# A nanobody against a TubC docking domain

An arginine juts from a strand of the target, a TubC N-terminal docking domain-containing protein from Alphaproteobacteria, and meets an aspartate, a tyrosine and an asparagine from a nanobody's CDR3 loop. Nearby, a target helix rests against the other loops and the framework. Every structure and binding effect described here is a computer prediction, not a measurement.

The target sequence: MSVIDRIRAHGGEVIRDGHRFRLRRGRLSDDAVAWIAAHKREVMREVWPDFDDWEERAAIREFDGGQEREEAEREAYREVMERAPCF

The starting nanobody: QVQLVESGGGLVQPGGSLRLSCAASGFDPRRRSIELMGWFRQAPGQGLEAVAAINAETGSTYYADSVKGRFTISRDNSKNTLYLQMNSLRAEDTAVYYCAAALRDRRDGDYNNFYWGQGTLVTVSS

Modelled complex:
């Protein structure tokens, strides 16, 4: 059972919001919400197929380019979402 | 932009104490409210672990079994500041500690947005 399936079983829902997600809590307990927060990467992988590509690009910009993390994340997001399809 | 800023990390001997702080800012309290805040940690080569959490509406707390009786989470409602009092520290508590918050947007129904700080390093070593 996926993380998203577990969330839905408790009346919750996850929506992608850019490179982050939003959670409708439903009947999830406080410790379940904390667990979801600790597994944010797994959640993002389920709701955004390009998440690993974005994460790699953001890391390159921060490490190689010396960008502050938030700027690196924004620019990586633009890059992923604006890239041309491969034919 | 919502910001969470951690402070209070450092080097401490086993058996010692530290108090971590996390200040939340960058949101309009008339539109968004903090529902849940917590502390998470990540040791080298390991995944992120939830350490403690507090419900801002009820005051209810959660602790990982590994820290029960040693750590105390608390919150100052007037300053949107979260604290973690860490006593009887052990080498295995060495990690980068992150603050996180779930904010509820009053216009967006029951949805939470999650925000994480940049982290503060705690080293417990002789």
């Amino acid at each position: 059972m996926s993380v998203i399936d577990r969330i839905r079983a408790h009346g919750g829902e996850v929506i992608r919001d850019g490179h982050r997600f939003r959670l409708r809590r439903g009947r999830l307990s406080d410790d379940a919400v904390a667990w979801i927060a600790a597994h944010k990467r797994e959640v993002m992988r389920e709701v955004w197929p390009d998440f690993d590509d974005w994460e790699e690009r953001a890391a390159i910009r921060e490490f190689d380019g010396g960008q502050e993390r938030e700027e690196a994340e924004r620019e990586a997001y633009r890059e992923v979402m604006e890239r041309a399809p491969c034919f | 932009q919502v910001q969470l800023v951690e402070s209070g990390g450092g080097l401490v001997q086993p058996g010692g104490s530290l108090r971590l702080s996390c200040a939340a800012s960058g949101f309009d309290p008339r539109r968004r409210s903090i529902e849940l805040m917590g502390w998470f940690r990540q040791a080298p080569g390991q995944g992120l672990e939830a350490v403690a959490a507090i419900n801002a509406e009820t005051g209810s707390t959660y602790y990982a079994d590994s820290v029960k009786g040693r750590f105390t989470i608390s919150r100052d409602n007037s300053k949107n500041t979260l604290y973690l009092q860490m006593n009887s520290l052990r080498a295995e508590d060495t990690a980068v500690y992150y603050c996180a918050a779930a904010l509820r947007d009053r216009r967006d129904g029951d949805y939470n947005n999650f925000y994480w700080g940049q982290g503060t390093l705690v080293t417990v070593s002789s």

Numbering runs sequentially along each chain, with no antibody scheme. Mutations are always in the binder, and each design is compared with the template, the best design so far.

## CDR1 and CDR3 beside the target's arginines

E35 in CDR1 forms a salt bridge with target R25. Is the E35->Y variant a weaker or stronger partner for the target? Far weaker, the prediction says. No reliable bound arrangement emerges, so we can only infer that the bulky ring fits poorly here.

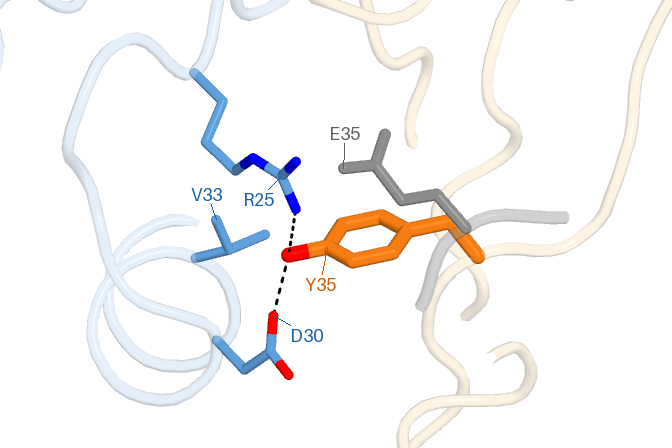
E35->Y near target R25, D30 and V33, with the old side chain gray, the new one orange and target residues blue. Only one of the repeated predictions is pictured each time, with dashes for its possible hydrogen bonds; the text counts only contacts that most of the models share.

Y111 in CDR3 lies against target I15, R22, L23 and R24. Can you tell me whether binding gets worse or better with Y111->W? Better, as computed, and this becomes the template. Tryptophan keeps those neighbours and adds target E13 and V14, probably because its larger ring covers more of the strands.

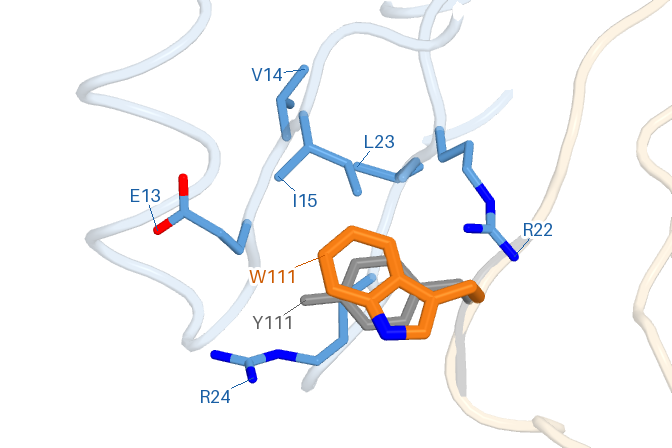
Y111->W with target E13, V14, I15, R22, L23 and R24.

Return to E35 and its salt bridge with target R25. Would E35->Q be a step backward? More like standing still, by prediction, so E35 stays. Glutamine only grazes R25, which suggests that the bridge is dispensable and that tyrosine's trouble is its shape.

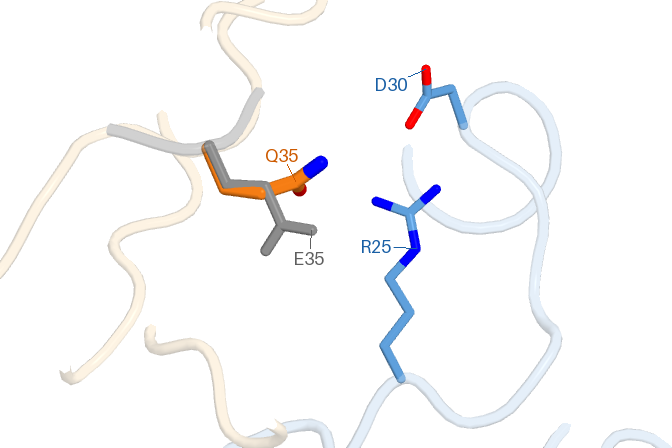
E35->Q with target R25 and D30.

In the template's CDR3, D108 just brushes target R22, and D110 rests on target R24. If D108->Y and D110->Y went in together, would the complex be more or less stable? Much less stable in the model, with no dependable pose. Trading two acids for rings beside arginines may cost attraction or cause crowding, but this pair cannot tell us which mutation matters.

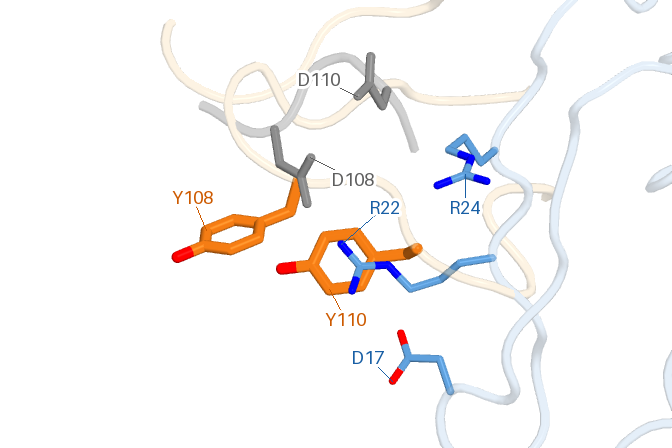
D108->Y and D110->Y laid onto the template's pose, with target D17, R22 and R24.

## Packing against the helix and strands

L36 in CDR1 touches D30 and V33 on the target helix, while Y115 in CDR3 touches target R20. Is a design with L36->M and Y115->H a weaker or stronger partner? Apparently neither, as modelled, and the template stands. Both replacements keep the same neighbours, plausibly because one remains greasy and the other remains a ring.

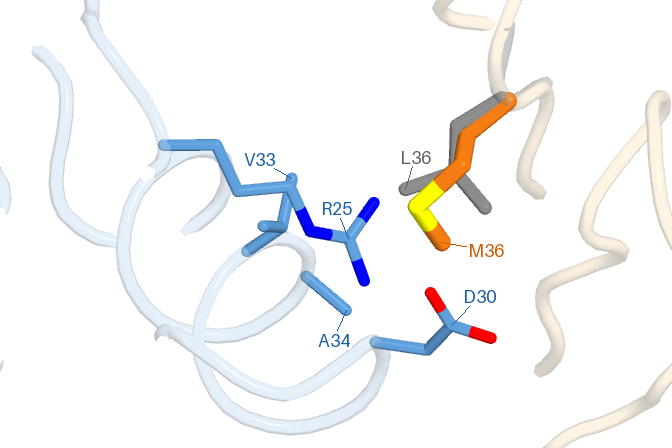
L36->M with target R25, D30, V33 and A34.

F114 in CDR3 sits among target F21, L23, V33 and A37, where strand meets helix. Does binding get worse or better with F114->V? Far worse, by prediction, and the binder cannot be placed with confidence. Valine is presumably too short to fill this hydrophobic patch.

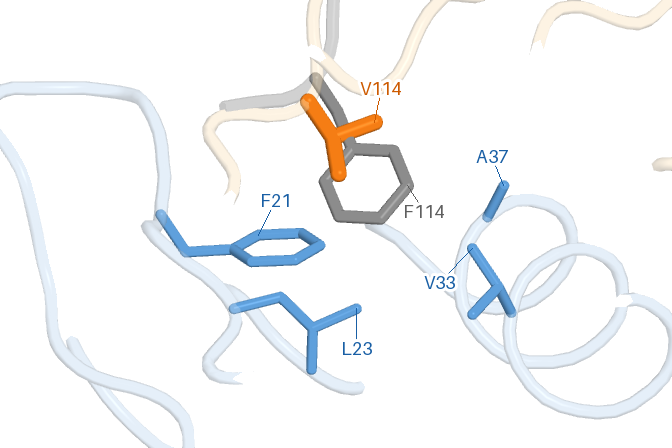
F114->V with target F21, L23, V33 and A37.

W111 spans target E13 to I15 and R22 to R24. Would W111->V be a step backward? Yes, predicted binding worsens. Valine reaches only target R22 and R24. Binder D108 gains a salt bridge to target R24, and D110 gains hydrogen bonds to the target backbone at R25 and G26, but these seem not to repay the loss of a broad ring.

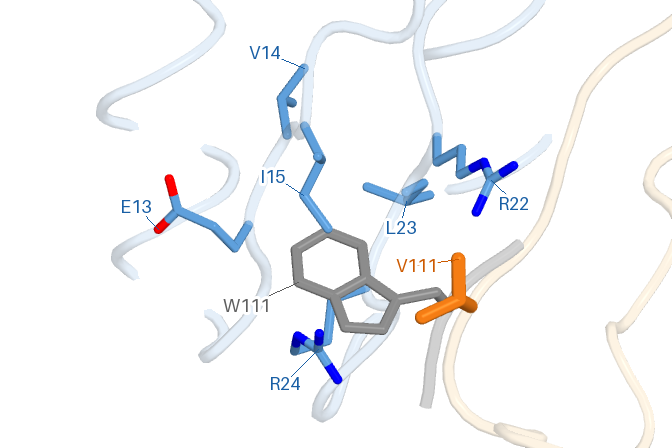
W111->V with target E13, V14, I15, R22, L23 and R24.

Consider L36 again, against target D30 and V33. With L36->I, would the complex be more or less stable? Far less stable, the calculation says. Yet isoleucine touches the same residues, and binder D110 gains a backbone hydrogen bond with target R25, so the contacts do not explain it. Perhaps branching next to the backbone, which leucine and methionine lack, is awkward here.

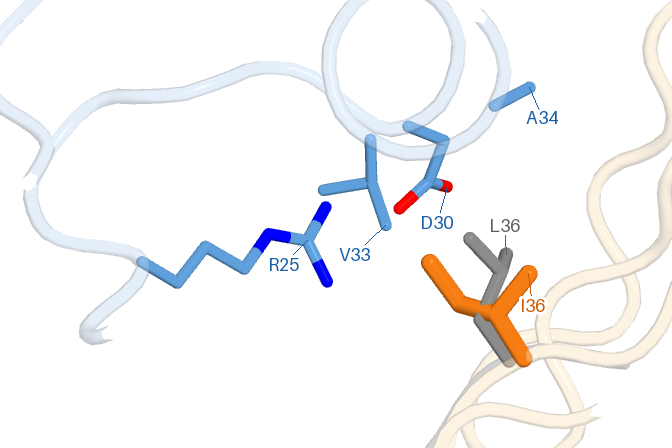
L36->I with target R25, D30, V33 and A34.

## CDR3 along the strand edge

N112 makes a backbone-to-backbone hydrogen bond with target L23. Is the N112->L variant a weaker or stronger partner? Stronger, it appears from the model, and it becomes the template. The hydrogen bond persists, and no new contact accounts for the gain. Leucine may simply suit the nonpolar surroundings better.

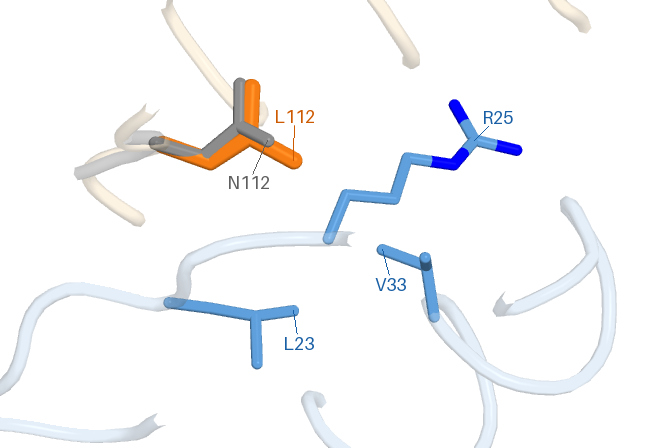
N112->L with target L23, R25 and V33.

With L112 in place, W111 still covers target E13 to I15 and R22 to R24. Can you tell me whether the reversal W111->Y makes binding worse or better? Most likely neither, by prediction, so W111 stays. Tyrosine gives up target E13 and V14, suggesting that either ring covers enough in this template.

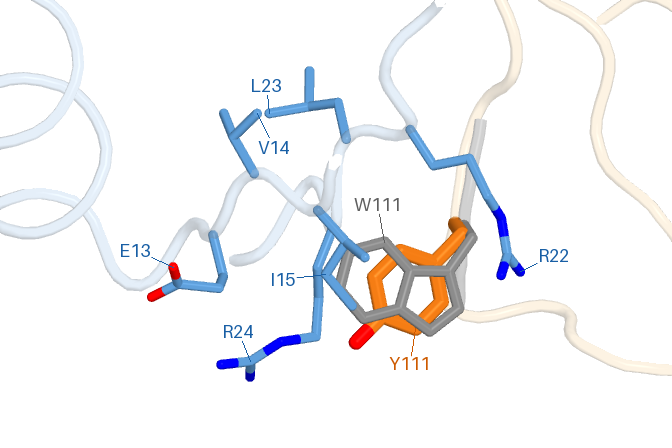
W111->Y with target E13, V14, I15, R22, L23 and R24.

D110 leans on target R24. Would D110->Y alone be a step backward? No, computed binding holds about level, and the template is unchanged. Tyrosine also leans on R24, while binder W111 loses target V14. This tolerance casts suspicion on D108->Y, or on the combination, in the earlier double mutation, although the template has changed since.

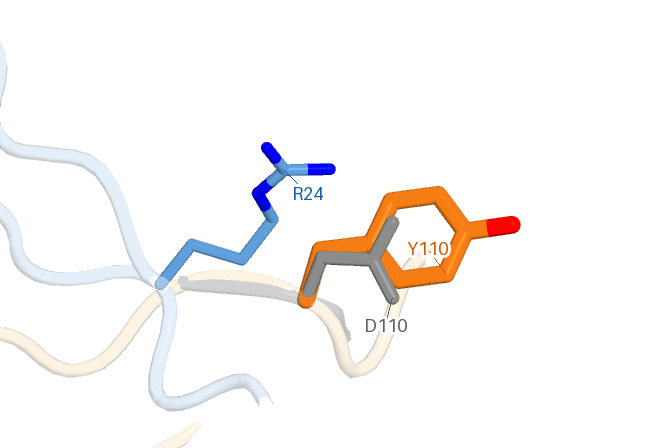
D110->Y with target R24.

L112 pairs with the backbone of target L23, and F114 nestles among target F21, L23, V33 and A37. If L112->D and F114->Y went in, would the complex be more or less stable? Much less stable, as predicted, with no trustworthy pose. Burying a charge or a hydroxyl near this greasy patch could be costly, and either or both may be responsible.

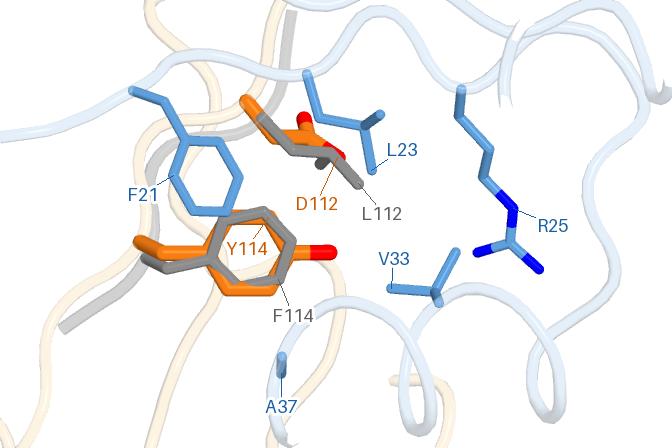
L112->D and F114->Y with target F21, L23, R25, V33 and A37.

## The loops around the target helix

Y62 in CDR2 touches target D31. Is the Y62->I variant a weaker or stronger partner? Neither, the model suggests, and Y62 stays. Isoleucine keeps that contact, so the ring seems unnecessary. Elsewhere, binder D110 loses target R24 and W111 loses target V14.

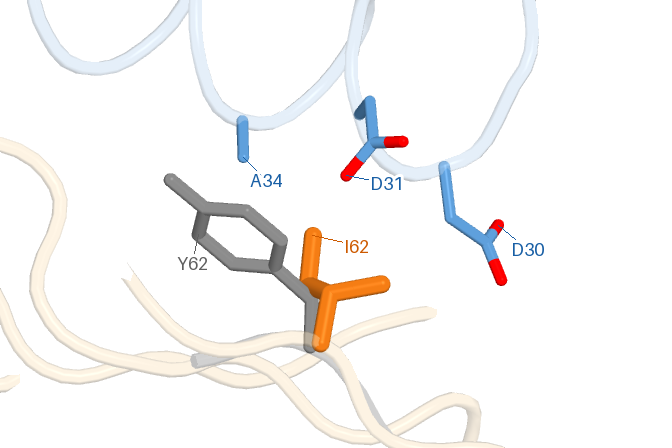
Y62->I with target D30, D31 and A34.

A53, also in CDR2, hardly reaches target A34. Does binding get worse or better with A53->V? Most likely neither, as computed, so the template keeps alanine. Valine does settle against A34, and binder Q118 gains a backbone hydrogen bond to target R69, but these additions seem to count for little.

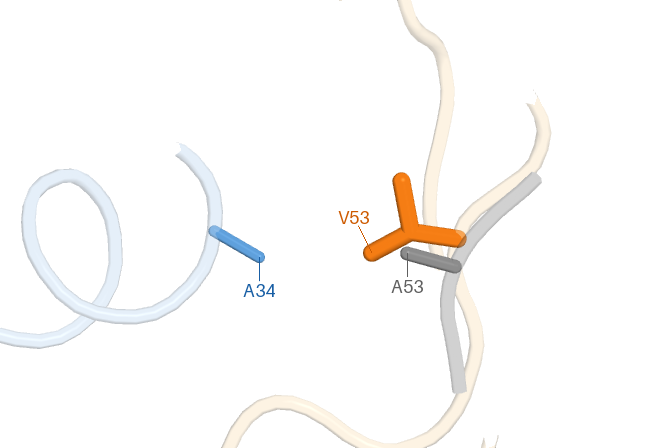
A53->V with target A34.

Neither R32 in CDR1 nor A102 in CDR3 has a lasting contact with the target. Would R32->Y with A102->I be a step backward? No, a predicted step forward, and both enter the template. I102 reaches target V33, while Y32 still makes no steady contact. Binder L112 now presses on target L23 and F114 on target I36, though D110 loses target R24 and W111 loses target V14. A fuller hydrophobic cluster is a plausible reason, but neither mutation is tested alone.

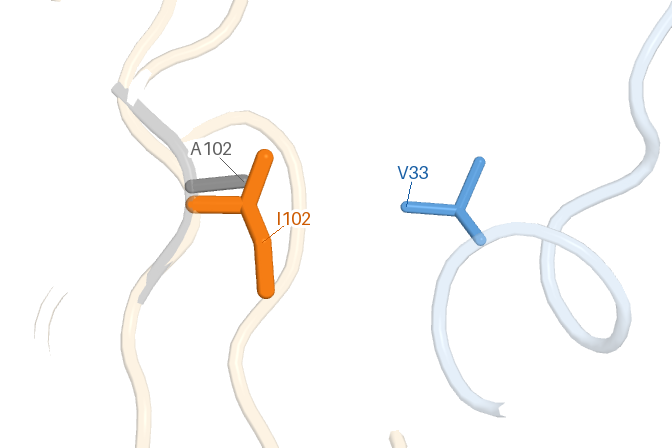
A102->I with target V33.

In this template, L36 still meets target D30 and V33. If L36->M went in alone, would the complex be more or less stable? About equally stable in the model, so leucine stays. Methionine keeps both contacts, although binder I102 loses target V33 and F114 loses target I36. Its flexible chain seems an adequate substitute.

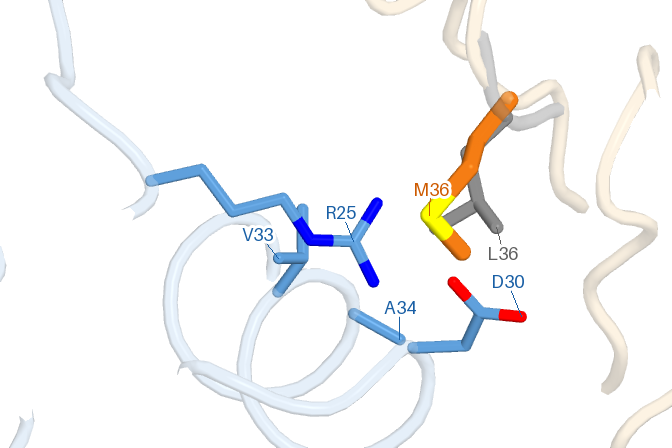
L36->M with target R25, D30, V33 and A34.

N55 in CDR2 touches and hydrogen-bonds to target D30, while L36 lies on target D30 and V33. Is a design with L36->H and N55->D a weaker or stronger partner? Weaker, by prediction. H36 only skims D30, and D55 has no steady contact. Binder F40, Y62 and I102 lose target A34, D31 and V33, respectively, while binder D105 and D110 gain salt bridges to target R22 and R24. Repulsion between acids, a more polar residue at 36, or both may loosen the hold on the helix.

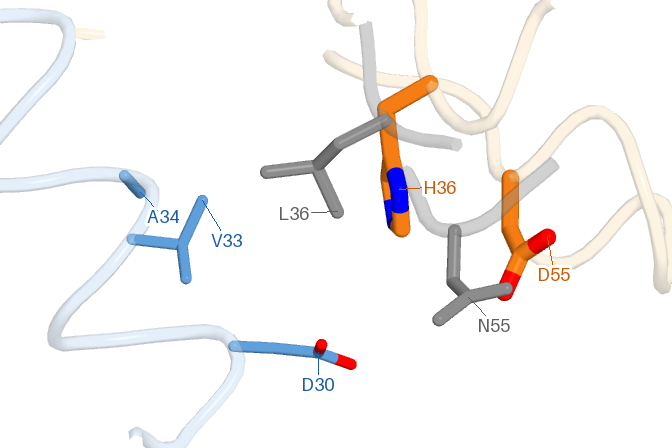
L36->H and N55->D with target D30, V33 and A34.

## The whole interface

The best design carries R32->Y, A102->I, Y111->W and N112->L. It is predicted to bind far better than the start, and its interface is modelled with confidence.

Its sequence: QVQLVESGGGLVQPGGSLRLSCAASGFDPRRYSIELMGWFRQAPGQGLEAVAAINAETGSTYYADSVKGRFTISRDNSKNTLYLQMNSLRAEDTAVYYCAAILRDRRDGDWLNFYWGQGTLVTVSS

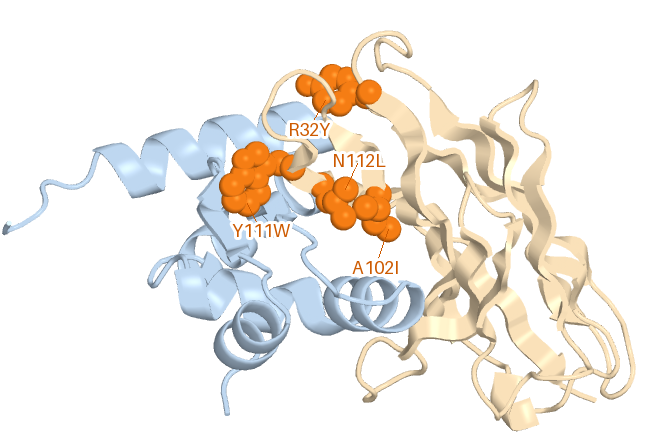
The final complex, with the target pale blue, the binder pale orange and side chains that differ from the start as orange spheres.

So what does this target want from a binder? Along the target strands, the predictions favor a broad aromatic ring at binder position 111 and leucine at 112, whose backbone pairs with target L23. Between strand and helix they favor phenylalanine at 114, with isoleucine at 102 supported only in company with Y32.

Against the helix, they favor leucine or methionine at 36. The best design also keeps N55 on target D30, D108 on target R22, and framework F40, L48 and W116 along the helix, though none is varied alone. Binder positions 53, 62, 110 and 115 tolerate the replacements tried, and 35 accepts glutamate or glutamine.

The predictions argue against tyrosine at 35, isoleucine at 36 and valine at 111 or 114. They also disfavor three pairs: Y108 with Y110, D112 with Y114, and H36 with D55.